The binder covered a largely helical surface of a Brassica Myb/SANT-like domain-containing protein, where a hydrophobic patch lay between charged helix residues and polar loops. No affinity was measured, and all structures and binding outcomes described here are predictions.

Target: MSVQQLVQQPGREHLPVLHPNPRPGHTTWFDKSSNGNSRSINNLMYSMLHTGYSKWSVIPREDRELWFRQFAQEFTWESGLTETVRQKFNEKAMDSYTKQINAWKTVWQKNKRPRYINGTVWEQLIVHWEKDDTAATS

Starting binder (68 residues): QSKDLFKRLADIIRENIENWIKDGASKEEILKFLESMKPYLYNFADSPKEAKKEYEKLKRYIEENAKQ

Predicted structure:
């Protein structure tokens, strides 16, 4: 079932409704901190991170679609808006991932590792950060 | 397609389990991770039977390979 088909299913009435031109009290959009969309994006990406991707552009398209499909469990919209919502989701997820990688690099520079990141992912990120530092000093 | 996404999800969950085993996480911690992924398996599967089959396969893998 595609995301476009999923948002047409019954039983979604309790979900916040996204619209690019939101009407207060009725619909919402990204960048509204009170609706939890940024927290939802962060939780679904980092709860299952299996590879230390250095940047958004190297994350496989199917992994990004998987995250978008899960986002549709927490928010809903008119099915005709699905591509608009997907594009905005990808934009916000990219911004979040970039910020998170930079924050984790700072933790690495202090010789620490967050307990919620497994060693395989962490080592893959370190490989990238070491390459970045070498390229910058060369 | 949705079948491709279910297979990808199952592969991702297995990779995470393997990574946590390698990291020395306890069986209890890894089973807790699998429980957190269970709603995703049911969401992406074509049927509850398919999701249950995959969940039990992953659970058996943890029970056989994770350290006490």
């Amino acid at each position: 079932m595609s995301v476009q088909q999923l948002v047409q299913q019954p039983g979604r009435e309790h979900l916040p409704v996204l619209h690019p031109n939101p009407r207060p009290g009725h619909t919402t959009w990204f960048d509204k901190s009170s609706n939890g969309n940024s927290r939802s994006i962060n939780n679904l990406m980092y709860s299952m991170l299996h590879t230390g991707y250095s940047k958004w552009s190297v994350i496989p398209r199917e992994d990004r679609e998987l995250w978008f499909r899960q986002f549709a469990q927490e928010f809903t919209w008119e099915s005709g808006l699905t591509e608009t919502v997907r594009q905005k989701f990808n934009e916000k997820a990219m911004d979040s991932y970039t910020k998170q990688i930079n924050a984790w690099k700072t933790v690495w520079q202090k010789n620490k590792r967050p307990r919620y990141i497994n060693g395989t992912v962490w080592e893959q990120l370190i490989v990238h950060w070491e390459k970045d530092d070498t390229a910058a000093t060369s | 397609q949705s079948k491709d996404l279910f297979k990808r999800l199952a592969d991702i969950i297995r990779e995470n389990i393997e990574n946590w085993i390698k990291d020395g996480a306890s069986k209890e911690e890894i089973l807790k991770f699998l429980e957190s992924m269970k709603p995703y398996l049911y969401n992406f599967a074509d049927s509850p039977k398919e999701a249950k089959k995959e969940y039990e396969k992953l659970k058996r893998y943890i029970e056989e390979n994770a350290k006490q």

Binder helix 1 ran from target E62 and L66, past M48 and H50, to the loop spanning R113 to N118. Helix 2 lay against target M48, R69, Q70 and Q73. Each design was compared with the parent, the best sequence up to that point, and all substitutions refer to the binder.

The R8L/N43T variant looked like a far worse binder than the parent in the prediction and had no reliable pose. In helix 1, R8 had formed salt bridges with target E62 and D63 and a hydrogen bond to H50, none of which a leucine side chain can supply. In helix 2, N43 had hydrogen-bonded to target Q73. Either change could have contributed.

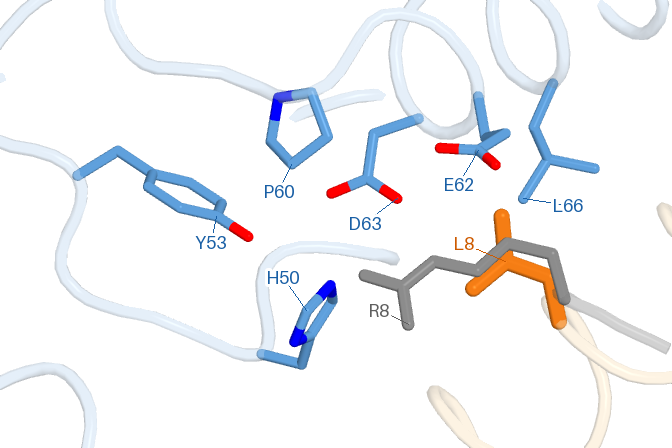
R8L near target H50, E62, D63 and L66, with the old side chain in gray, the new one in orange and target residues in blue. Only one of the repeated predictions is pictured each time, with dashes for its possible hydrogen bonds; the discussion ignores those that don't recur across predictions.

With L58T, predicted affinity was retained. Neither residue at this helix 3 position made steady contact with the target, and the substitution was not carried forward.

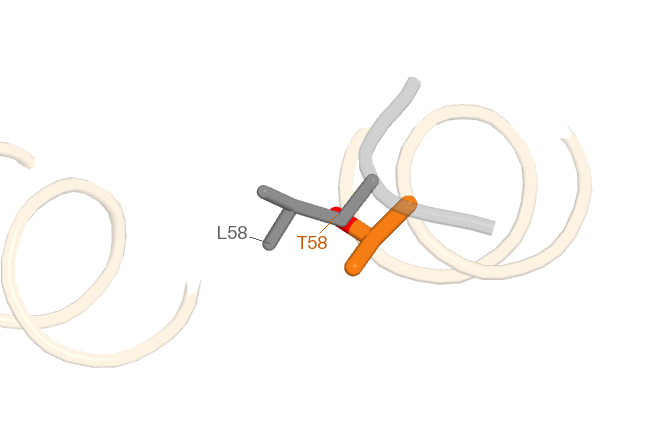
L58T, with no target residue close enough to be drawn.

After D4R/F44L, modelled binding was better than that of the parent. D4 in helix 1 had no steady contact, whereas R4 formed salt bridges with target E62 and E65, placing a positive charge beside an acidic patch. In helix 2, L44 kept the phenylalanine's contact with target R69 but not with L66. The separate contributions were unresolved, and both substitutions entered the new parent.

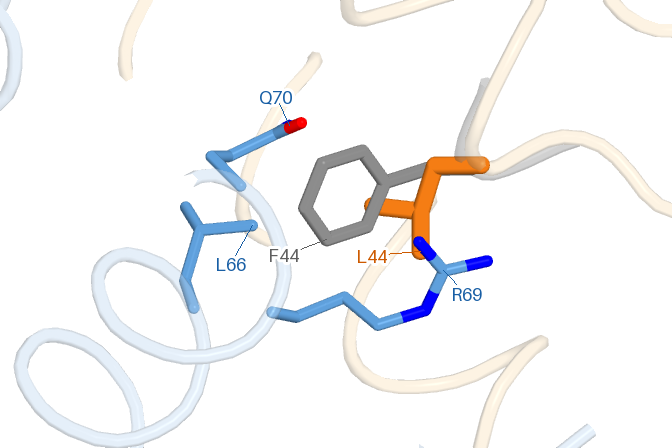
F44L beside target L66, R69 and Q70.

The L9F variant was predicted to bind worse than the parent. The ring kept the leucine's contacts with target M48 and L66 and also reached W67. Neighboring contacts were gained and lost, with binder N16 no longer resting against target H50, nor binder Y40 against M48. The extra bulk may have disturbed the fit despite the added hydrophobic contact.

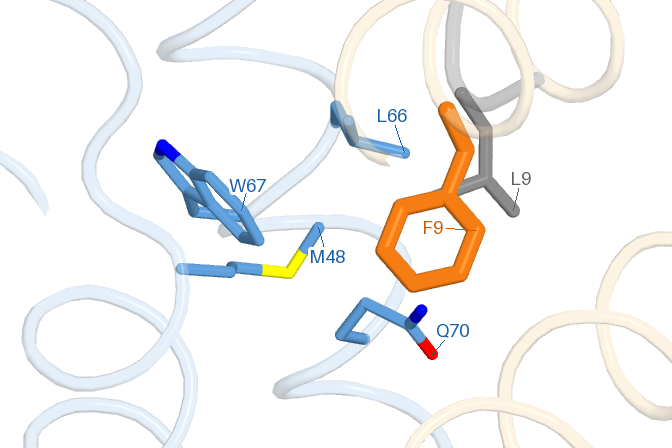
L9F among target M48, L66, W67 and Q70.

With N19Q, computed affinity diminished. The longer amide in helix 1 still hydrogen-bonded to the target H50 backbone but exchanged its bond to T120 for one to N118. Asparagine's shorter reach may be better suited to linking H50 and T120.

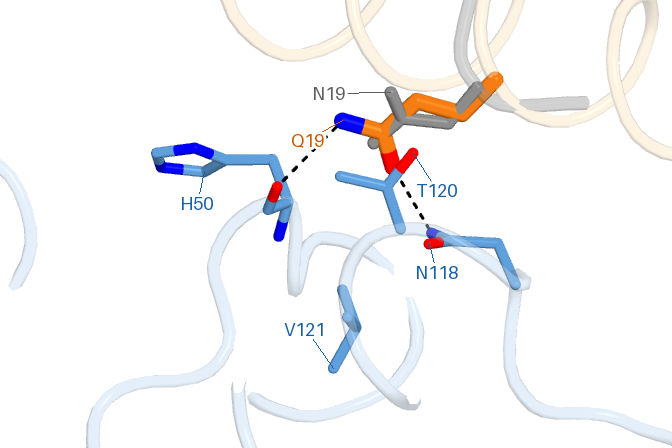
N19Q beside target H50, N118 and T120.

Predicted binding after L5F/N16S was far worse than that of the parent, and no dependable pose emerged. L5 had rested on target L66, while N16 had contacted H50 and hydrogen-bonded to the M48 backbone. A ring might crowd the first site and serine fall short of the second, but the effects could not be separated.

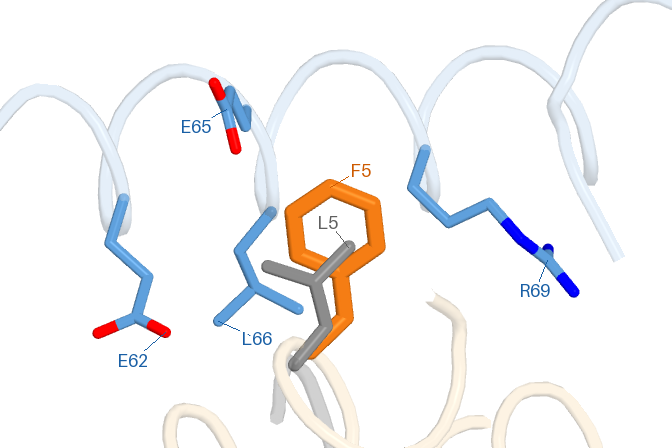
L5F overlaid on the parent's pose, near target E62, E65, L66 and R69.

The L5K variant also appeared to be a far worse binder in the model, with its placement uncertain. This substitution put a charge where leucine had lain against target L66. Although target E62 and E65 were nearby, the position seemed to need hydrophobic packing more than a complementary charge.

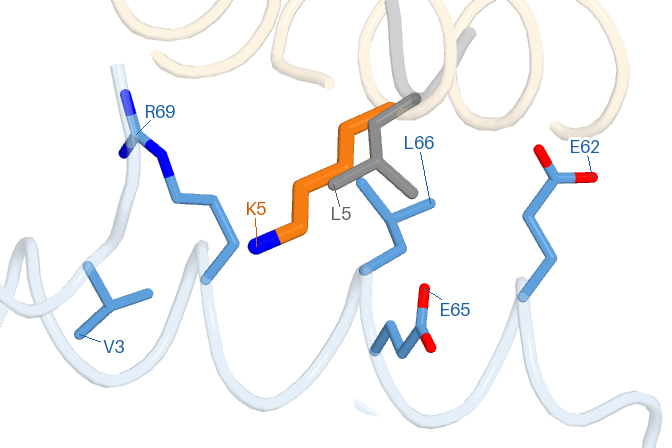
L5K overlaid on the parent's pose, near target E62, E65, L66 and R69.

With N19H, expected affinity fell below the parent's. Histidine preserved the hydrogen bond to the target H50 backbone and the packing against N118 and T120, while binder L9 and Y40 lost contact with target M48. Like glutamine, it lacked the hydrogen bond to T120, suggesting that this bond mattered.

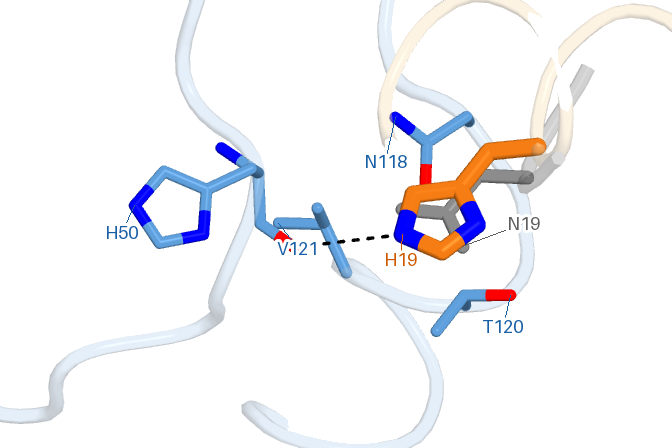
N19H beside target H50, N118 and T120.

After Y40L, binding was predicted to be better than that of the parent. The tyrosine in helix 2 had contacted target L44, M48 and Q70, whereas leucine lay against R69 and Q70. Binder F33 and R8 gained contacts with target S47 and L66, respectively, although some contacts elsewhere were lost. The smaller side chain may have let the helices settle more favorably. This design became the parent.

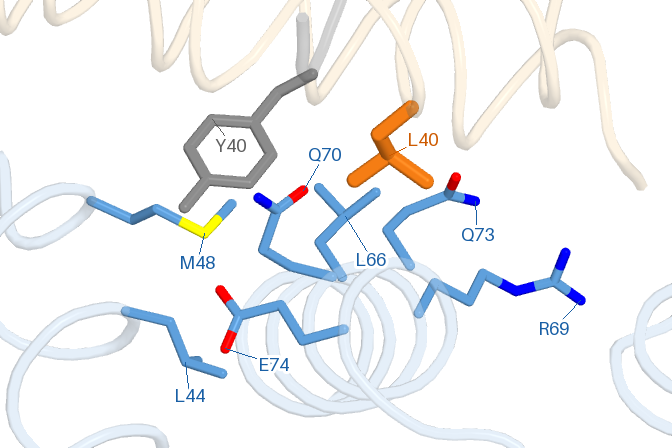
Y40L among target L44, M48, R69 and Q70.

The K22V/N43I variant was modelled as a far worse binder and could not be placed with confidence. K22 in helix 1 had only grazed target T120, and binder N43 had contacted target L6. These modest contacts did not explain the loss. Both new residues are β-branched and may have suited the helices poorly.

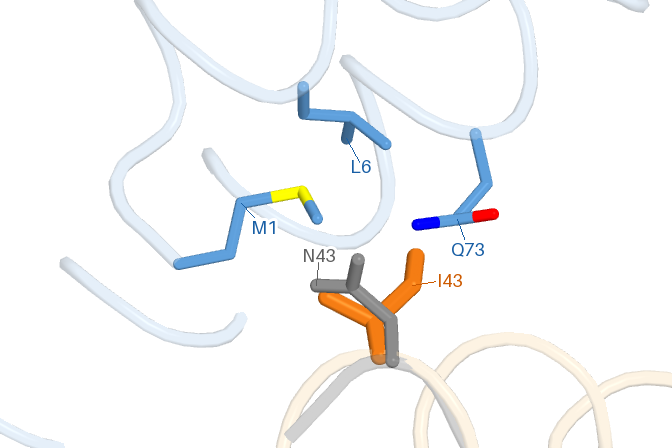
N43I overlaid on the parent's pose, near target M1, L6 and Q73.

With S2E/E35Y, computed affinity stayed about the same. Binder S2 had scarcely reached target M1, whereas E2 hydrogen-bonded to the backbone of target M1 and S2 and formed a salt bridge with R69. Position 35 in helix 2 had no steady contact before or after. The new bonds at the interface edge brought no net benefit, and the parent was kept.

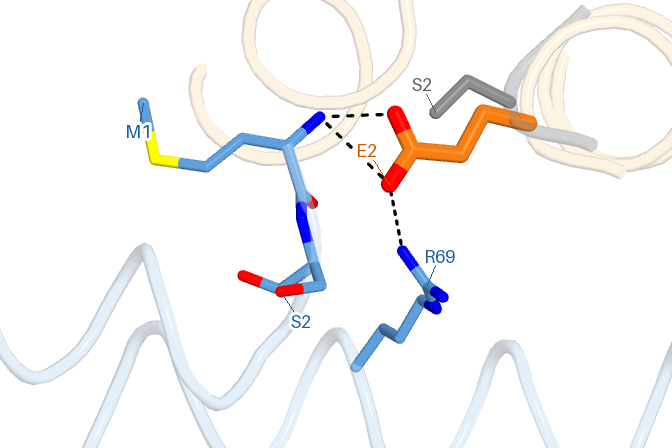
S2E beside target M1, S2 and R69.

Modelled binding after P39R was on par with that of the parent. Arginine in helix 2 lay against target Q73, which proline had only brushed, but this peripheral contact apparently added little. It was not adopted.

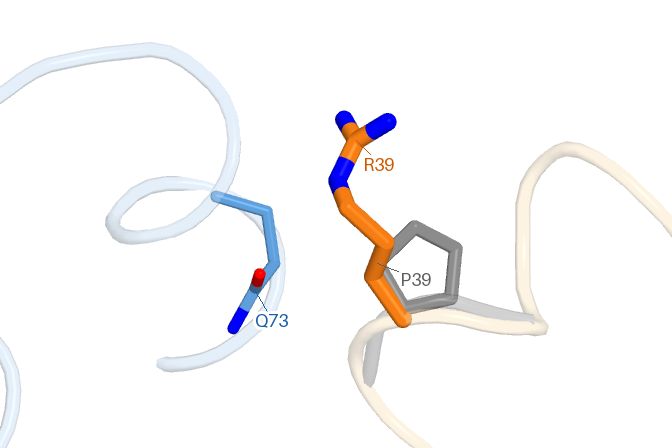
P39R beside target Q73.

The K27R/P39R variant looked neither better nor worse than the parent in predicted binding. R39 now hydrogen-bonded to the target Q73 backbone, while position 27 in helix 2 remained without a steady partner. The parent was again unchanged.

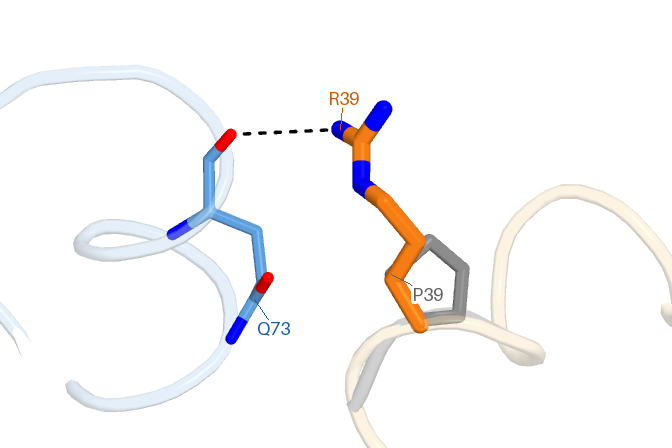
P39R, from the K27R/P39R design, beside target Q73.

With L5M/L40F, predicted affinity dropped sharply. M5 retained contacts with target E65, L66 and R69 but lost E62. F40 left target R69 for L44 and M48, as tyrosine had been arranged, and binder N19 lost its hydrogen bond to target T120. The result was consistent with a preference for leucine at 40, although L5M may have contributed.

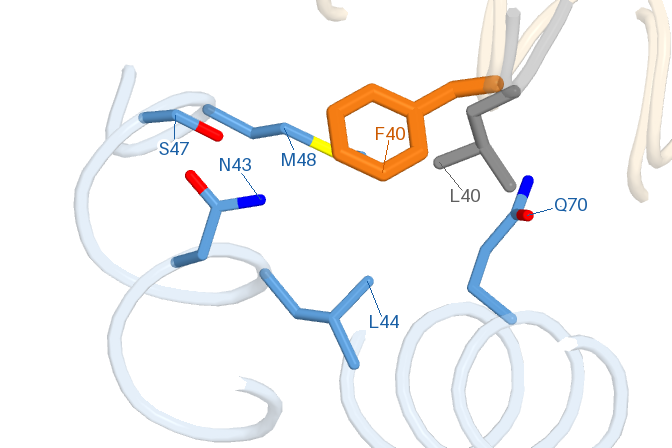
L40F near target L44, M48 and Q70, with the parent overlaid on the new pose.

After S36F/L44F, computed binding was far worse than that of the parent. In helix 2, the backbone hydrogen bond from S36 to target Q70 disappeared, and F36 contacted target N43 and S47 instead. F44 regained target L66, but binder M37 lost Q70. The two rings may together have shifted the helix, and neither could be blamed alone.

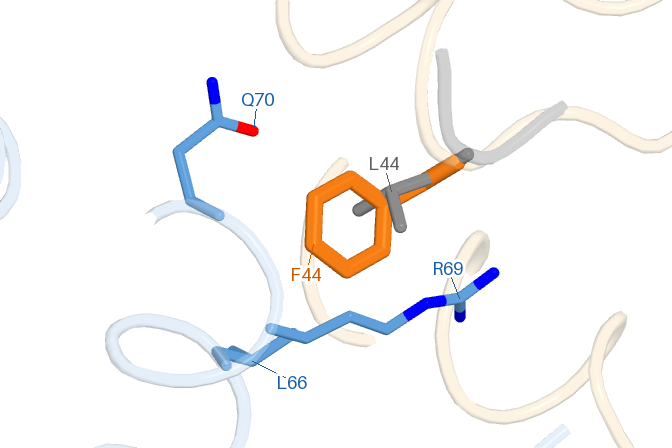
L44F near target L66, R69 and Q70, with the parent overlaid on the new pose.

The L5D/D23E variant was predicted to be a far worse binder than the parent. D5 formed a salt bridge with target R69 but gave up leucine's packing against E62, E65, L66 and R69. Further along helix 1, E23 kept the salt bridge to target R113 but lost the N118 contact and the hydrogen bond to the G119 backbone. Salt bridges apparently did not compensate for the poorer fit.

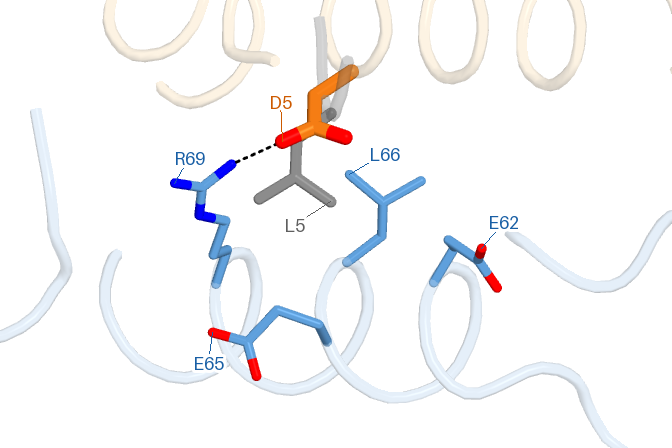
L5D among target E62, E65, L66 and R69.

With L9M/K22A, expected affinity was greatly diminished. Methionine contacted target L66 as leucine had, and alanine removed only a marginal contact with T120. The local changes explained little, but binder F33 lost target S47, and binder M37 and L40 lost Q70, suggesting that helix 2 had moved.

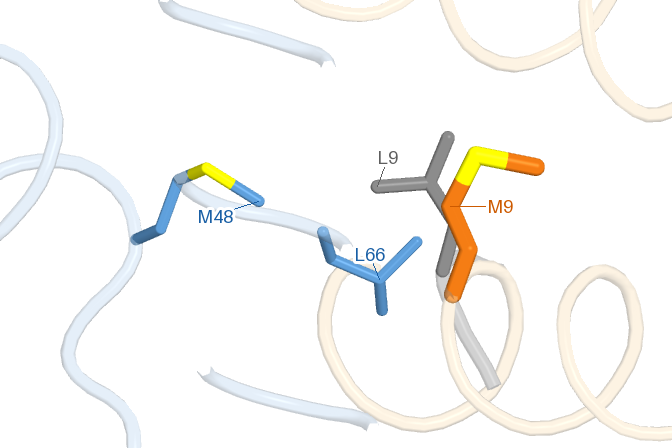
L9M beside target M48 and L66.

The best design overall carried D4R/Y40L/F44L. It had a confidently modelled interface and was predicted to bind far better than the starting sequence.

Final binder: QSKRLFKRLADIIRENIENWIKDGASKEEILKFLESMKPLLYNLADSPKEAKKEYEKLKRYIEENAKQ

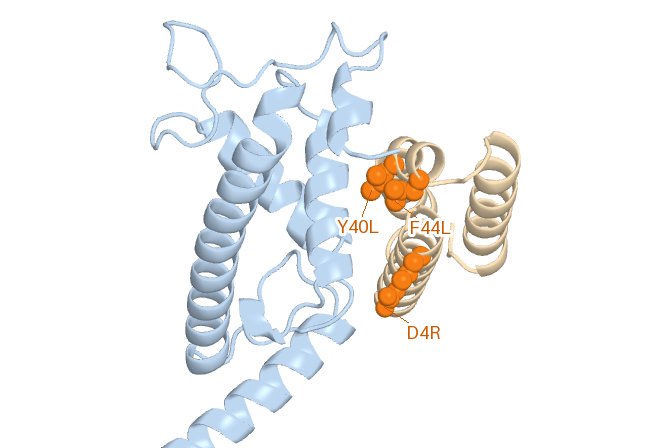
The final complex, with the target in pale blue, the binder in pale orange and side chains that differ from the start as orange spheres.

The predictions favored leucines at binder positions 5 and 9 against target L66, flanked by arginines at 4 and 8 that paired with target E62 and D63. Toward the loops, the favored design kept binder N16 bonded to the target M48 backbone, N19 linking H50 and T120, W20 against I117 and N118, and D23 paired with R113. On helix 2, it placed M37 against target M48 and leucines at 40 and 44 against R69. Support was most direct for L5, L9, N19 and L40, each compared through a single substitution. The predictions argued against charge at 5, aromatic rings at 9 or 40, and larger replacements for N19, while added contacts at peripheral positions 2 and 39 offered no evident gain.